# Mutating a minibinder against PTS cellobiose-specific enzyme IIA

The target was PTS cellobiose-specific enzyme IIA.

Target sequence: MTVLEEMQGAAFQIIAHAGEARSHYVEAIRLARADDFEAAQQLIEKGEEAFRSIHDLHLSLIQKEAAGEQLPFSLLLIHAEDQMLTTETIHLLAIEMIEMCKKMNTLSK

Starting binder sequence: GSLFDLFAAYLEGEVAHASRRLAMLDDLIATTDDPEYRREVEAFRASLLETFFAQLAEDRDAFFGDDSSSSSSSQ

The predicted pose of the binder on its target:
């Protein structure tokens, strides 16, 4: 298996795990808007679980580059890294939305 | 501070990141001598934009909701 094939395999795994985490975070946002904070928090935790394996995959690629391996340029890996970043960002958004919706709920009562 | 302000800050960051990626891809398209690679980068660029707007629309709908219902025809 070539270095390019290994990178592409890791990138596919990153994209899949990021997509799973993102789906959980987006649904958590919807649940927070509906004031179902317990369900929203459960989805945050599921998203965090799905996202954890991405860090190990990405770290292994960084370590190969740091060890002097010249990783081939790959558009798929760039996409995977972008999906990691956008998923982490919506993770933070979902957490903040839960907190804001909790505050709004208390004030309306 | 409001839900609107929170989403606006999120959107600003996402637009900035997407803009930097598009600039890199445009540079690759302009500088490559390989027409097959150029077509590959152009297709990737189109897919990136499509994904960005689809995800943004989903995020906006989740964050603010639609009064007509959630017509989620996407995956």
């Amino acid at each position: 298996m070539t270095v390019l094939e290994e990178m592409q395999g890791a990138a596919f795994q990153i994209i899949a795990h990021a997509g799973e985490a993102r789906s959980h975070y987006v649904e958590a946002i919807r649940l927070a808007r509906a004031d179902d904070f317990e369900a929203a928090q459960q989805l945050i935790e599921k998203g965090e679980e799905a996202f954890r394996s991405i860090h190990d995959l990405h770290l292994s690629l960084i370590q190969k580059e740091a060890a002097g391996e010249q990783l081939p340029f790959s558009l798929l890996l760039i996409h995977a890294e972008d999906q990691m970043l956008t998923t982490e960002t919506i993770h933070l958004l979902a957490i903040e939305m839960i907190e804001m919706c909790k505050k709004m709920n208390t004030l309306s009562k | 501070g409001s839900l609107f302000d929170l989403f606006a800050a999120y959107l600003e960051g996402e637009v900035a990141h997407a803009s930097r990626r598009l600039a890199m891809l445009d540079d690759l398209i302009a500088t490559t001598d390989d027409p097959e690679y150029r077509r590959e980068v152009e297709a990737f660029r189109a897919s990136l934009l499509e994904t960005f707007f689809a995800q943004l629309a989903e995020d906006r709908d989740a964050f603010f909701g639609d009064d007509s219902s959630s017509s989620s025809s996407s995956q």

All structures and binding changes described here were predicted by computation, not measured.

## Variant 1: Y10I+F44V

Y10I+F44V was predicted to be strongly deleterious, so the starting design was kept. Tyr10, on the binder's first helix, had rested against target Thr89, Ile90 and Leu93, while Phe44, on its second helix, had covered target Leu75, Ile78 and His79. The variant could not be placed reliably on the target. The smaller, β-branched side chains probably filled less of these surfaces, although either mutation could have caused the loss.

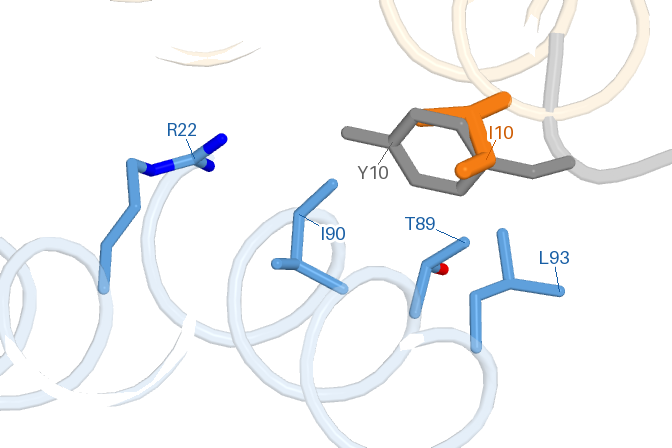
Y10I is shown with the old side chain in gray, the new one in orange, and target Arg22, Thr89, Ile90 and Leu93 in blue. In every panel, a dashed line is a polar contact in that particular model; a bond that most other predictions lack is treated as absent in the text.

## Variant 2: F63N

With F63N, predicted affinity fell far below that of the starting design, and the mutation was dropped. Phe63, near the end of binder helix 2, had lain against target Ile29, Leu93 and Met97. No dependable binding arrangement emerged with asparagine. Its small, polar amide was probably a poor match for this hydrophobic patch, where it would shed water without finding good hydrogen-bond partners.

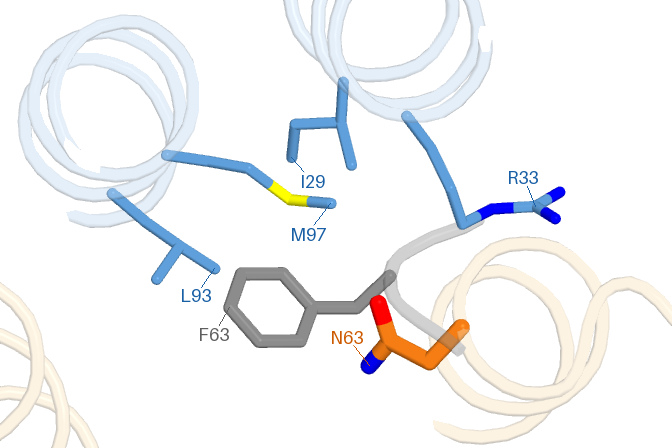
F63N, overlaid on the earlier design's pose, is shown with target Ile29, Arg33, Leu93 and Met97.

## Variant 3: H17R

H17R was predicted to be beneficial, and this variant became the best design so far. On binder helix 1, His17 had formed a hydrogen bond with target Asp82. Arginine made a salt bridge there instead and also reached target Leu85. Its positive tip and long aliphatic stem plausibly suited an acid with a hydrophobic neighbour. Elsewhere, binder Glu14 gained a hydrogen bond to target Thr86, and binder Met24 met target Ile78.

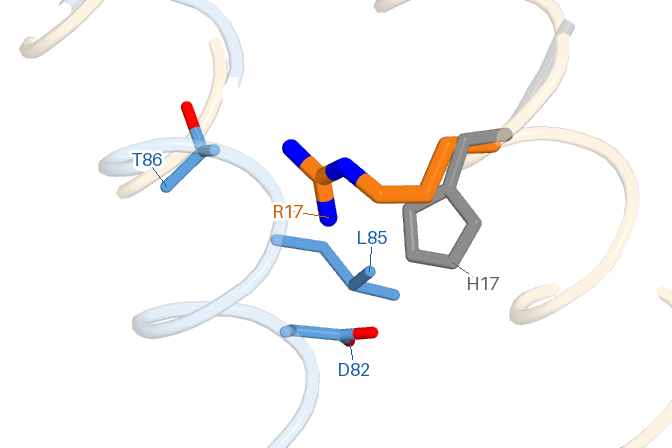
H17R is shown with target Asp82, Leu85 and Thr86.

## Variant 4: E14L+A62K

Added to the H17R design, E14L+A62K was predicted to be severely damaging and was discarded. Binder Glu14 had hydrogen-bonded to target Thr86. Binder Ala62, on helix 2, had nestled against target Ile29 and Arg30, with a backbone hydrogen bond to Arg33. The new complex was too uncertain to interpret. A leucine side chain cannot hydrogen-bond, and lysine may have brought unwelcome bulk and positive charge near the target's arginines, but these effects were not separated.

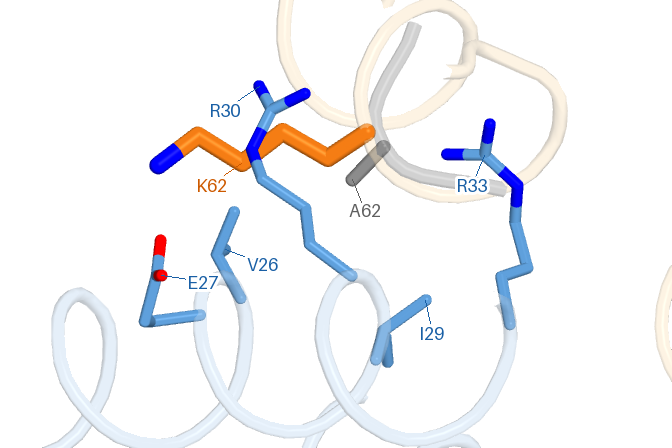
A62K, overlaid on the earlier design's pose, is shown with target Val26, Glu27, Ile29, Arg30 and Arg33.

## Variant 5: R21M+V41F

R21M+V41F lowered predicted affinity sharply, leaving the H17R design in place. On binder helix 1, Met21 preserved the contact with target Ile78 but lost the salt bridge to Asp82. Binder Arg17 lost its bridge to that aspartate too, and binder Leu3 and Leu6 lost contact with target Met104 and Met100, respectively. Position 41, on binder helix 2, touched target Leu75 with either side chain. Lost charge pairing was a likely cause, though the larger Phe41 may have contributed.

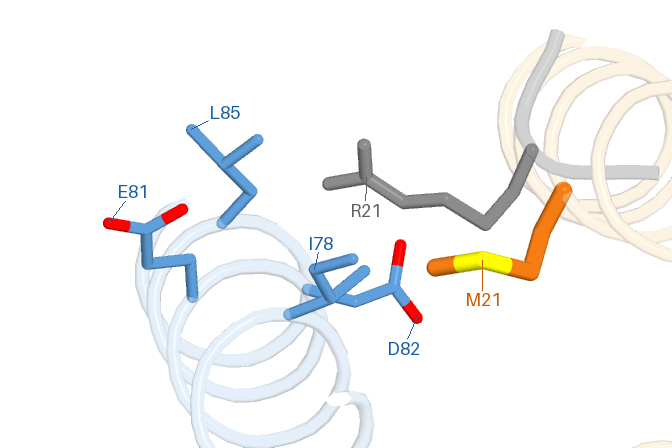
R21M is shown with target Ile78, Glu81, Asp82 and Leu85.

## Variant 6: F63V+D66P

F63V+D66P was predicted to be advantageous, and both mutations were carried forward with H17R. Binder Phe63 had contacted target Leu93 and Met97, whereas valine met Ile29 and Met97. Unlike asparagine, it kept the position hydrophobic. In the binder loop after helix 2, Pro66 gave up the backbone hydrogen bond to target Arg33 and made no lasting contact.

Binder Glu58 gained a salt bridge to target Arg22, while the losses included one between binder Asp61 and target Arg30. These mixed changes did not clearly explain the gain or assign it to either mutation.

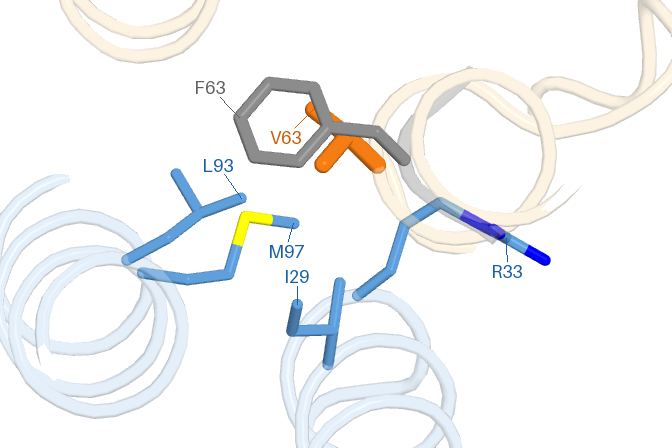
F63V is shown with target Ile29, Arg33, Leu93 and Met97.

## Variant 7: Y10F+D59V

With Y10F+D59V, predicted affinity rose, making this the best design so far. Binder Phe10 retained the ring's contacts with target Thr89, Ile90 and Leu93. On binder helix 2, position 59 exchanged a salt bridge with target Arg22 for packing against Ile90. Removing a hydroxyl and a charge may have given that isoleucine more suitably nonpolar surroundings, although neither mutation was tested alone.

New hydrogen bonds linked binder Glu14 to target Thr89 and binder Arg17 to target Thr86. Meanwhile, target Arg22 lost its polar links to binder Gln55 and Glu58, and binder Leu6 lost contact with target Leu93.

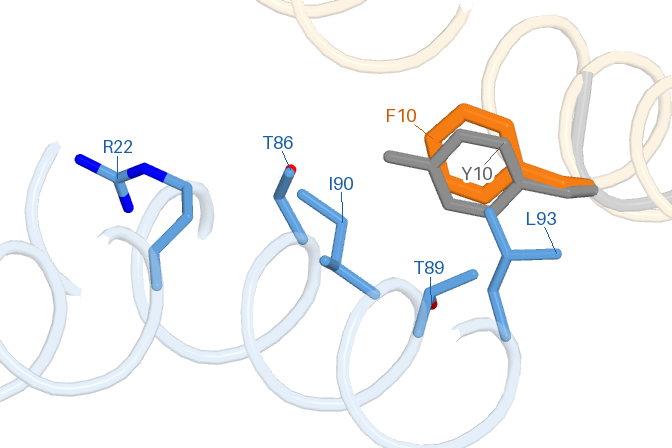
Y10F is shown with target Arg22, Thr86, Thr89, Ile90 and Leu93.

## Variant 8: D5E+L48F

D5E+L48F was predicted to be neutral, so variant 7 remained the best design so far. Position 5, on binder helix 1, made no persistent target contact with either acid. On helix 2, Leu48 had only grazed target Asp82, and phenylalanine met it more fully, while binder Arg17 lost its hydrogen bond to target Thr86. A nonpolar ring probably had little to gain beside a carboxylate.

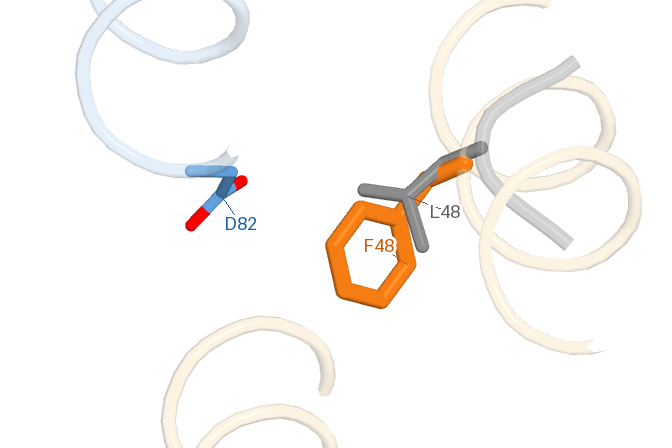
L48F is shown with target Asp82.

## Variant 9: L6F+E40Q

L6F+E40Q was predicted to be deleterious and was not kept. On binder helix 1, Phe6 added target Leu93 to leucine's contacts with Glu96 and Met100. On helix 2, Glu40 had leaned against target Leu75, which glutamine only brushed. Binder Ala62 gained contact with target Arg30, but binder Glu14 lost its hydrogen bond to target Thr89. That loss and the looser fit at Leu75 may have outweighed the added packing.

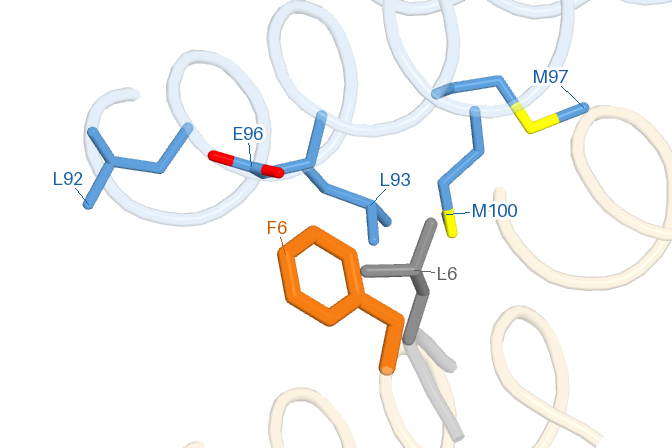
L6F is shown with target Leu92, Leu93, Glu96, Met97 and Met100.

## Variant 10: G13I+A57L

G13I+A57L left predicted affinity about the same and was not adopted. On binder helix 1, Ile13 reached target Thr89, where glycine had made no stable contact, and binder Leu6 picked up target Leu93 and Met97. Position 57, on binder helix 2, did not engage the target before or after. The contacts did not reveal why the extra packing brought no benefit.

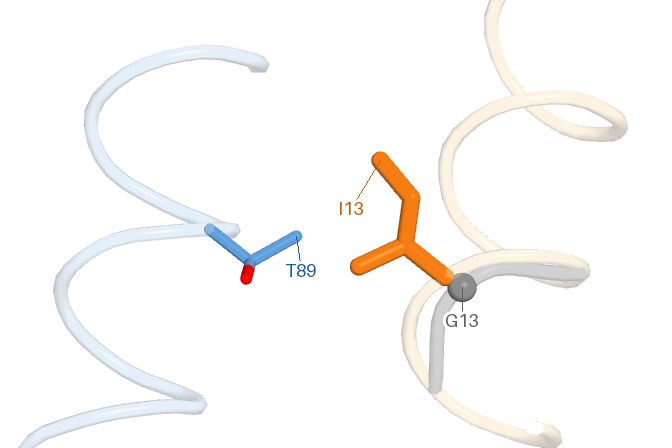
G13I is shown with target Thr89.

## Variant 11: E14K+A62R

E14K+A62R was predicted to be highly damaging relative to variant 7, and no reliable complex was obtained. Binder Glu14 had hydrogen-bonded to target Thr86 and Thr89, while binder Ala62 had sat against target Ile29 with a backbone hydrogen bond to Arg33. As in variant 4, a long cation at position 62 may have been crowded or repelled by the target's arginines. Both variants also removed Glu14, however, so the cause remained unresolved.

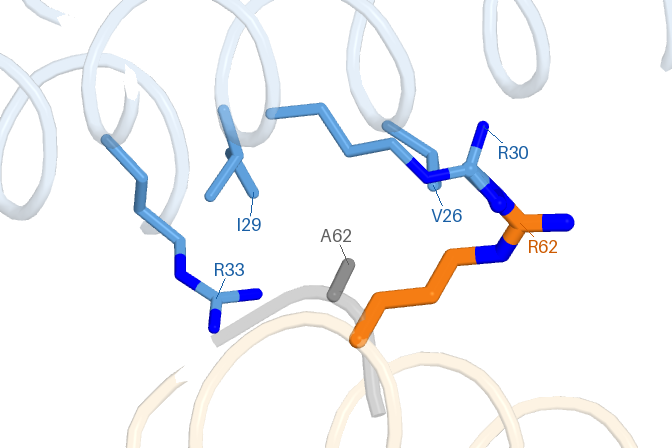
A62R is shown with target Val26, Ile29, Arg30 and Arg33.

## Variant 12: L6F+R21K

With L6F+R21K, predicted affinity fell steeply, and the pair was rejected. Binder Phe6 kept target Glu96 but traded Met100 for Leu92 and Leu93. Binder Lys21 preserved both the contact with target Ile78 and the salt bridge to Asp82, so the contacts did not explain so large a fall. The milder loss in variant 9, which shared L6F, hinted that lysine was an imperfect substitute for arginine.

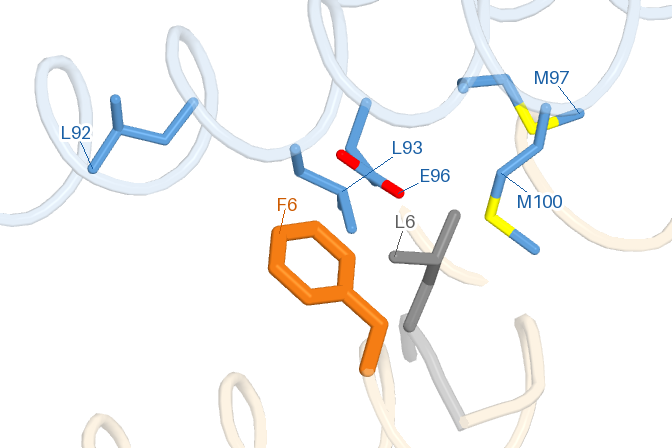
L6F is shown with target Leu92, Leu93, Glu96, Met97 and Met100.

## Variant 13: F10Y+E14Q

F10Y+E14Q was predicted to be deleterious, and variant 7 stood. The restored binder Tyr10 touched target Thr89, Ile90 and Leu93, just as phenylalanine had. Binder Gln14 only skimmed target Thr86 and Thr89, losing glutamate's hydrogen bonds, and binder Arg17 lost its bond to Thr86 as well. A neutral amide is a weaker acceptor than a carboxylate, which may explain the result, although the returning hydroxyl could also have mattered.

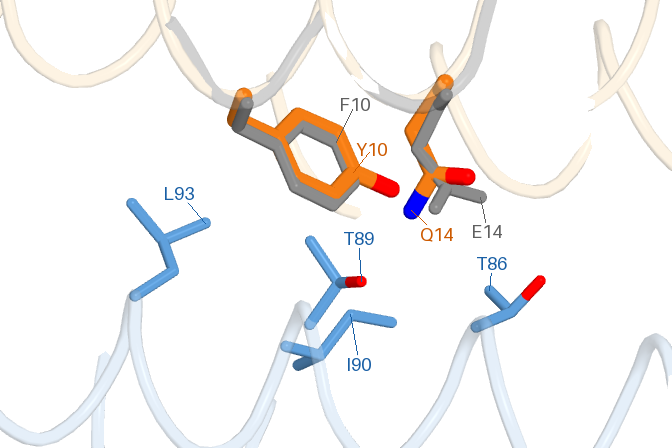
F10Y+E14Q is shown with target Thr86, Thr89, Ile90 and Leu93.

## Variant 14: E14R+E40L

E14R+E40L reduced predicted affinity and was set aside. Binder Arg14 still hydrogen-bonded to target Thr86 but no longer engaged Thr89. Binder Leu40 maintained the contact with target Leu75, and binder Leu6 regained target Leu93. Glutamate seemed better suited to spanning the threonines, though a cost from E40L could not be excluded.

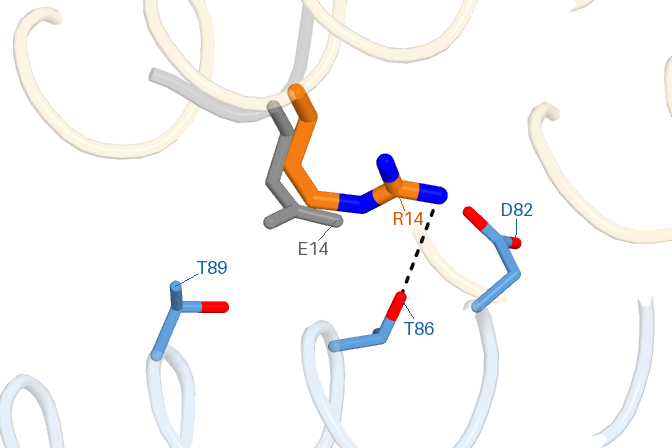
E14R is shown with target Asp82, Thr86 and Thr89.

## Variant 15: F44M+Q55H

F44M+Q55H, both on binder helix 2, was predicted to be damaging and was not retained. Met44 held on to target Leu75 and His79 but lost Ile78. Binder Gln55 had hydrogen-bonded to target Gln83, whereas histidine bonded to Arg22 and touched Thr86. Binder Leu6 gained target Leu93 and Met97. Either the reduced coverage at position 44 or the exchanged hydrogen bond could have been responsible.

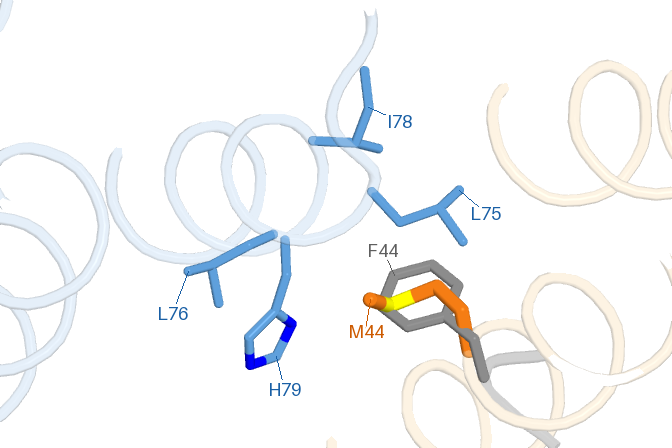
F44M is shown with target Leu75, Leu76, Ile78 and His79.

## Variant 16: M24Y+G65Q

M24Y+G65Q was predicted to be tolerated, without displacing variant 7. On binder helix 1, Tyr24 stayed against Phe73 in a target loop but lost target Ile78. In the binder loop, Gln65 lost glycine's faint contact with target Arg33. New contacts from binder Leu3 to target Arg33 and Met104, and from binder Leu6 to target Met97, may have offset these losses.

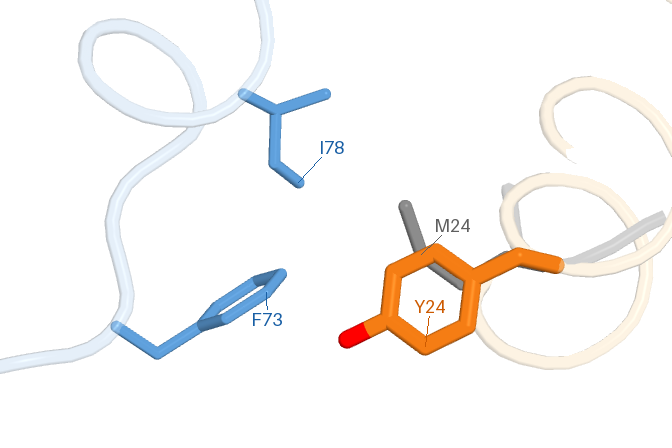
M24Y is shown with target Phe73 and Ile78.

## Variant 17: L48F

L48F alone was predicted to be neutral and was not carried forward. As in variant 8, binder Phe48 met target Asp82 more fully than leucine had, and binder Arg17 lost its hydrogen bond to target Thr86. The matching outcomes suggested that D5E had not been masking a benefit from the ring.

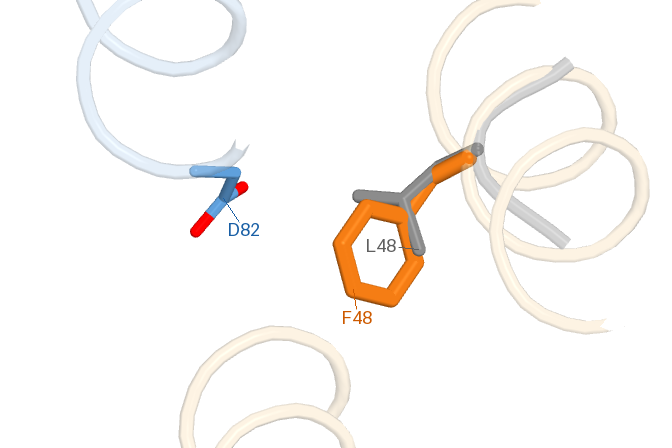
L48F is shown beside target Asp82.

## The final design

Variant 7 was the best overall, with predicted binding far better than at the start. It carried Y10F+H17R+D59V+F63V+D66P, and its interface was modelled with confidence.

Final binder sequence: GSLFDLFAAFLEGEVARASRRLAMLDDLIATTDDPEYRREVEAFRASLLETFFAQLAEVRDAVFGPDSSSSSSSQ

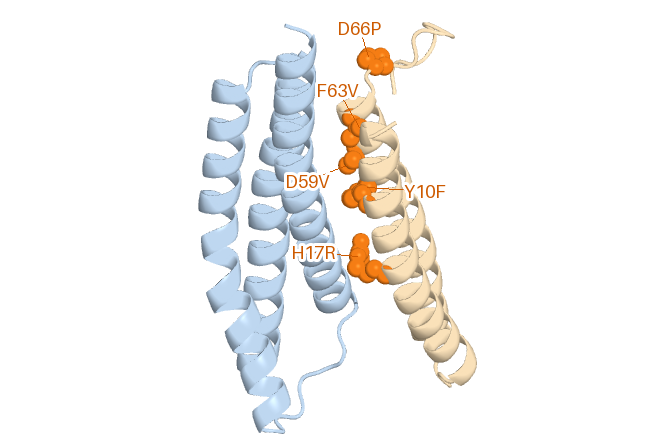
The final complex is shown with the target in pale blue, the binder in pale orange, and side chains that differ from the start as orange spheres.

## What this target wants from a binder

The predictions favored a polar centre flanked by hydrophobic packing. At the centre, binder Arg17 and Arg21 paired with target Asp82, while binder Glu14 spanned target Thr86 and Thr89. H17R was the only gain isolated to a single mutation. Every variant that replaced Glu14 or Arg21 fared worse, even with a similar side chain, though each carried a second mutation.

Around this centre, the predictions favored phenylalanine at binder position 10, against target Thr89, Ile90 and Leu93, and at position 44, against target Leu75, Ile78 and His79. Compact nonpolar residues suited the end of binder helix 2, where Val59, Ala62 and Val63 met target Ile90, Ile29 and Met97, respectively. Position 63 appeared to need hydrophobic character but not a ring.

The clearest thing to avoid was polar asparagine at binder position 63. Paired mutations also argued, less directly, against long cations at 62, phenylalanine in place of Leu6, and removing the rings at 10 and 44. Added bulk at binder positions 13, 24 and 48 brought no predicted gain, suggesting that matching the local chemistry mattered more than simply enlarging side chains.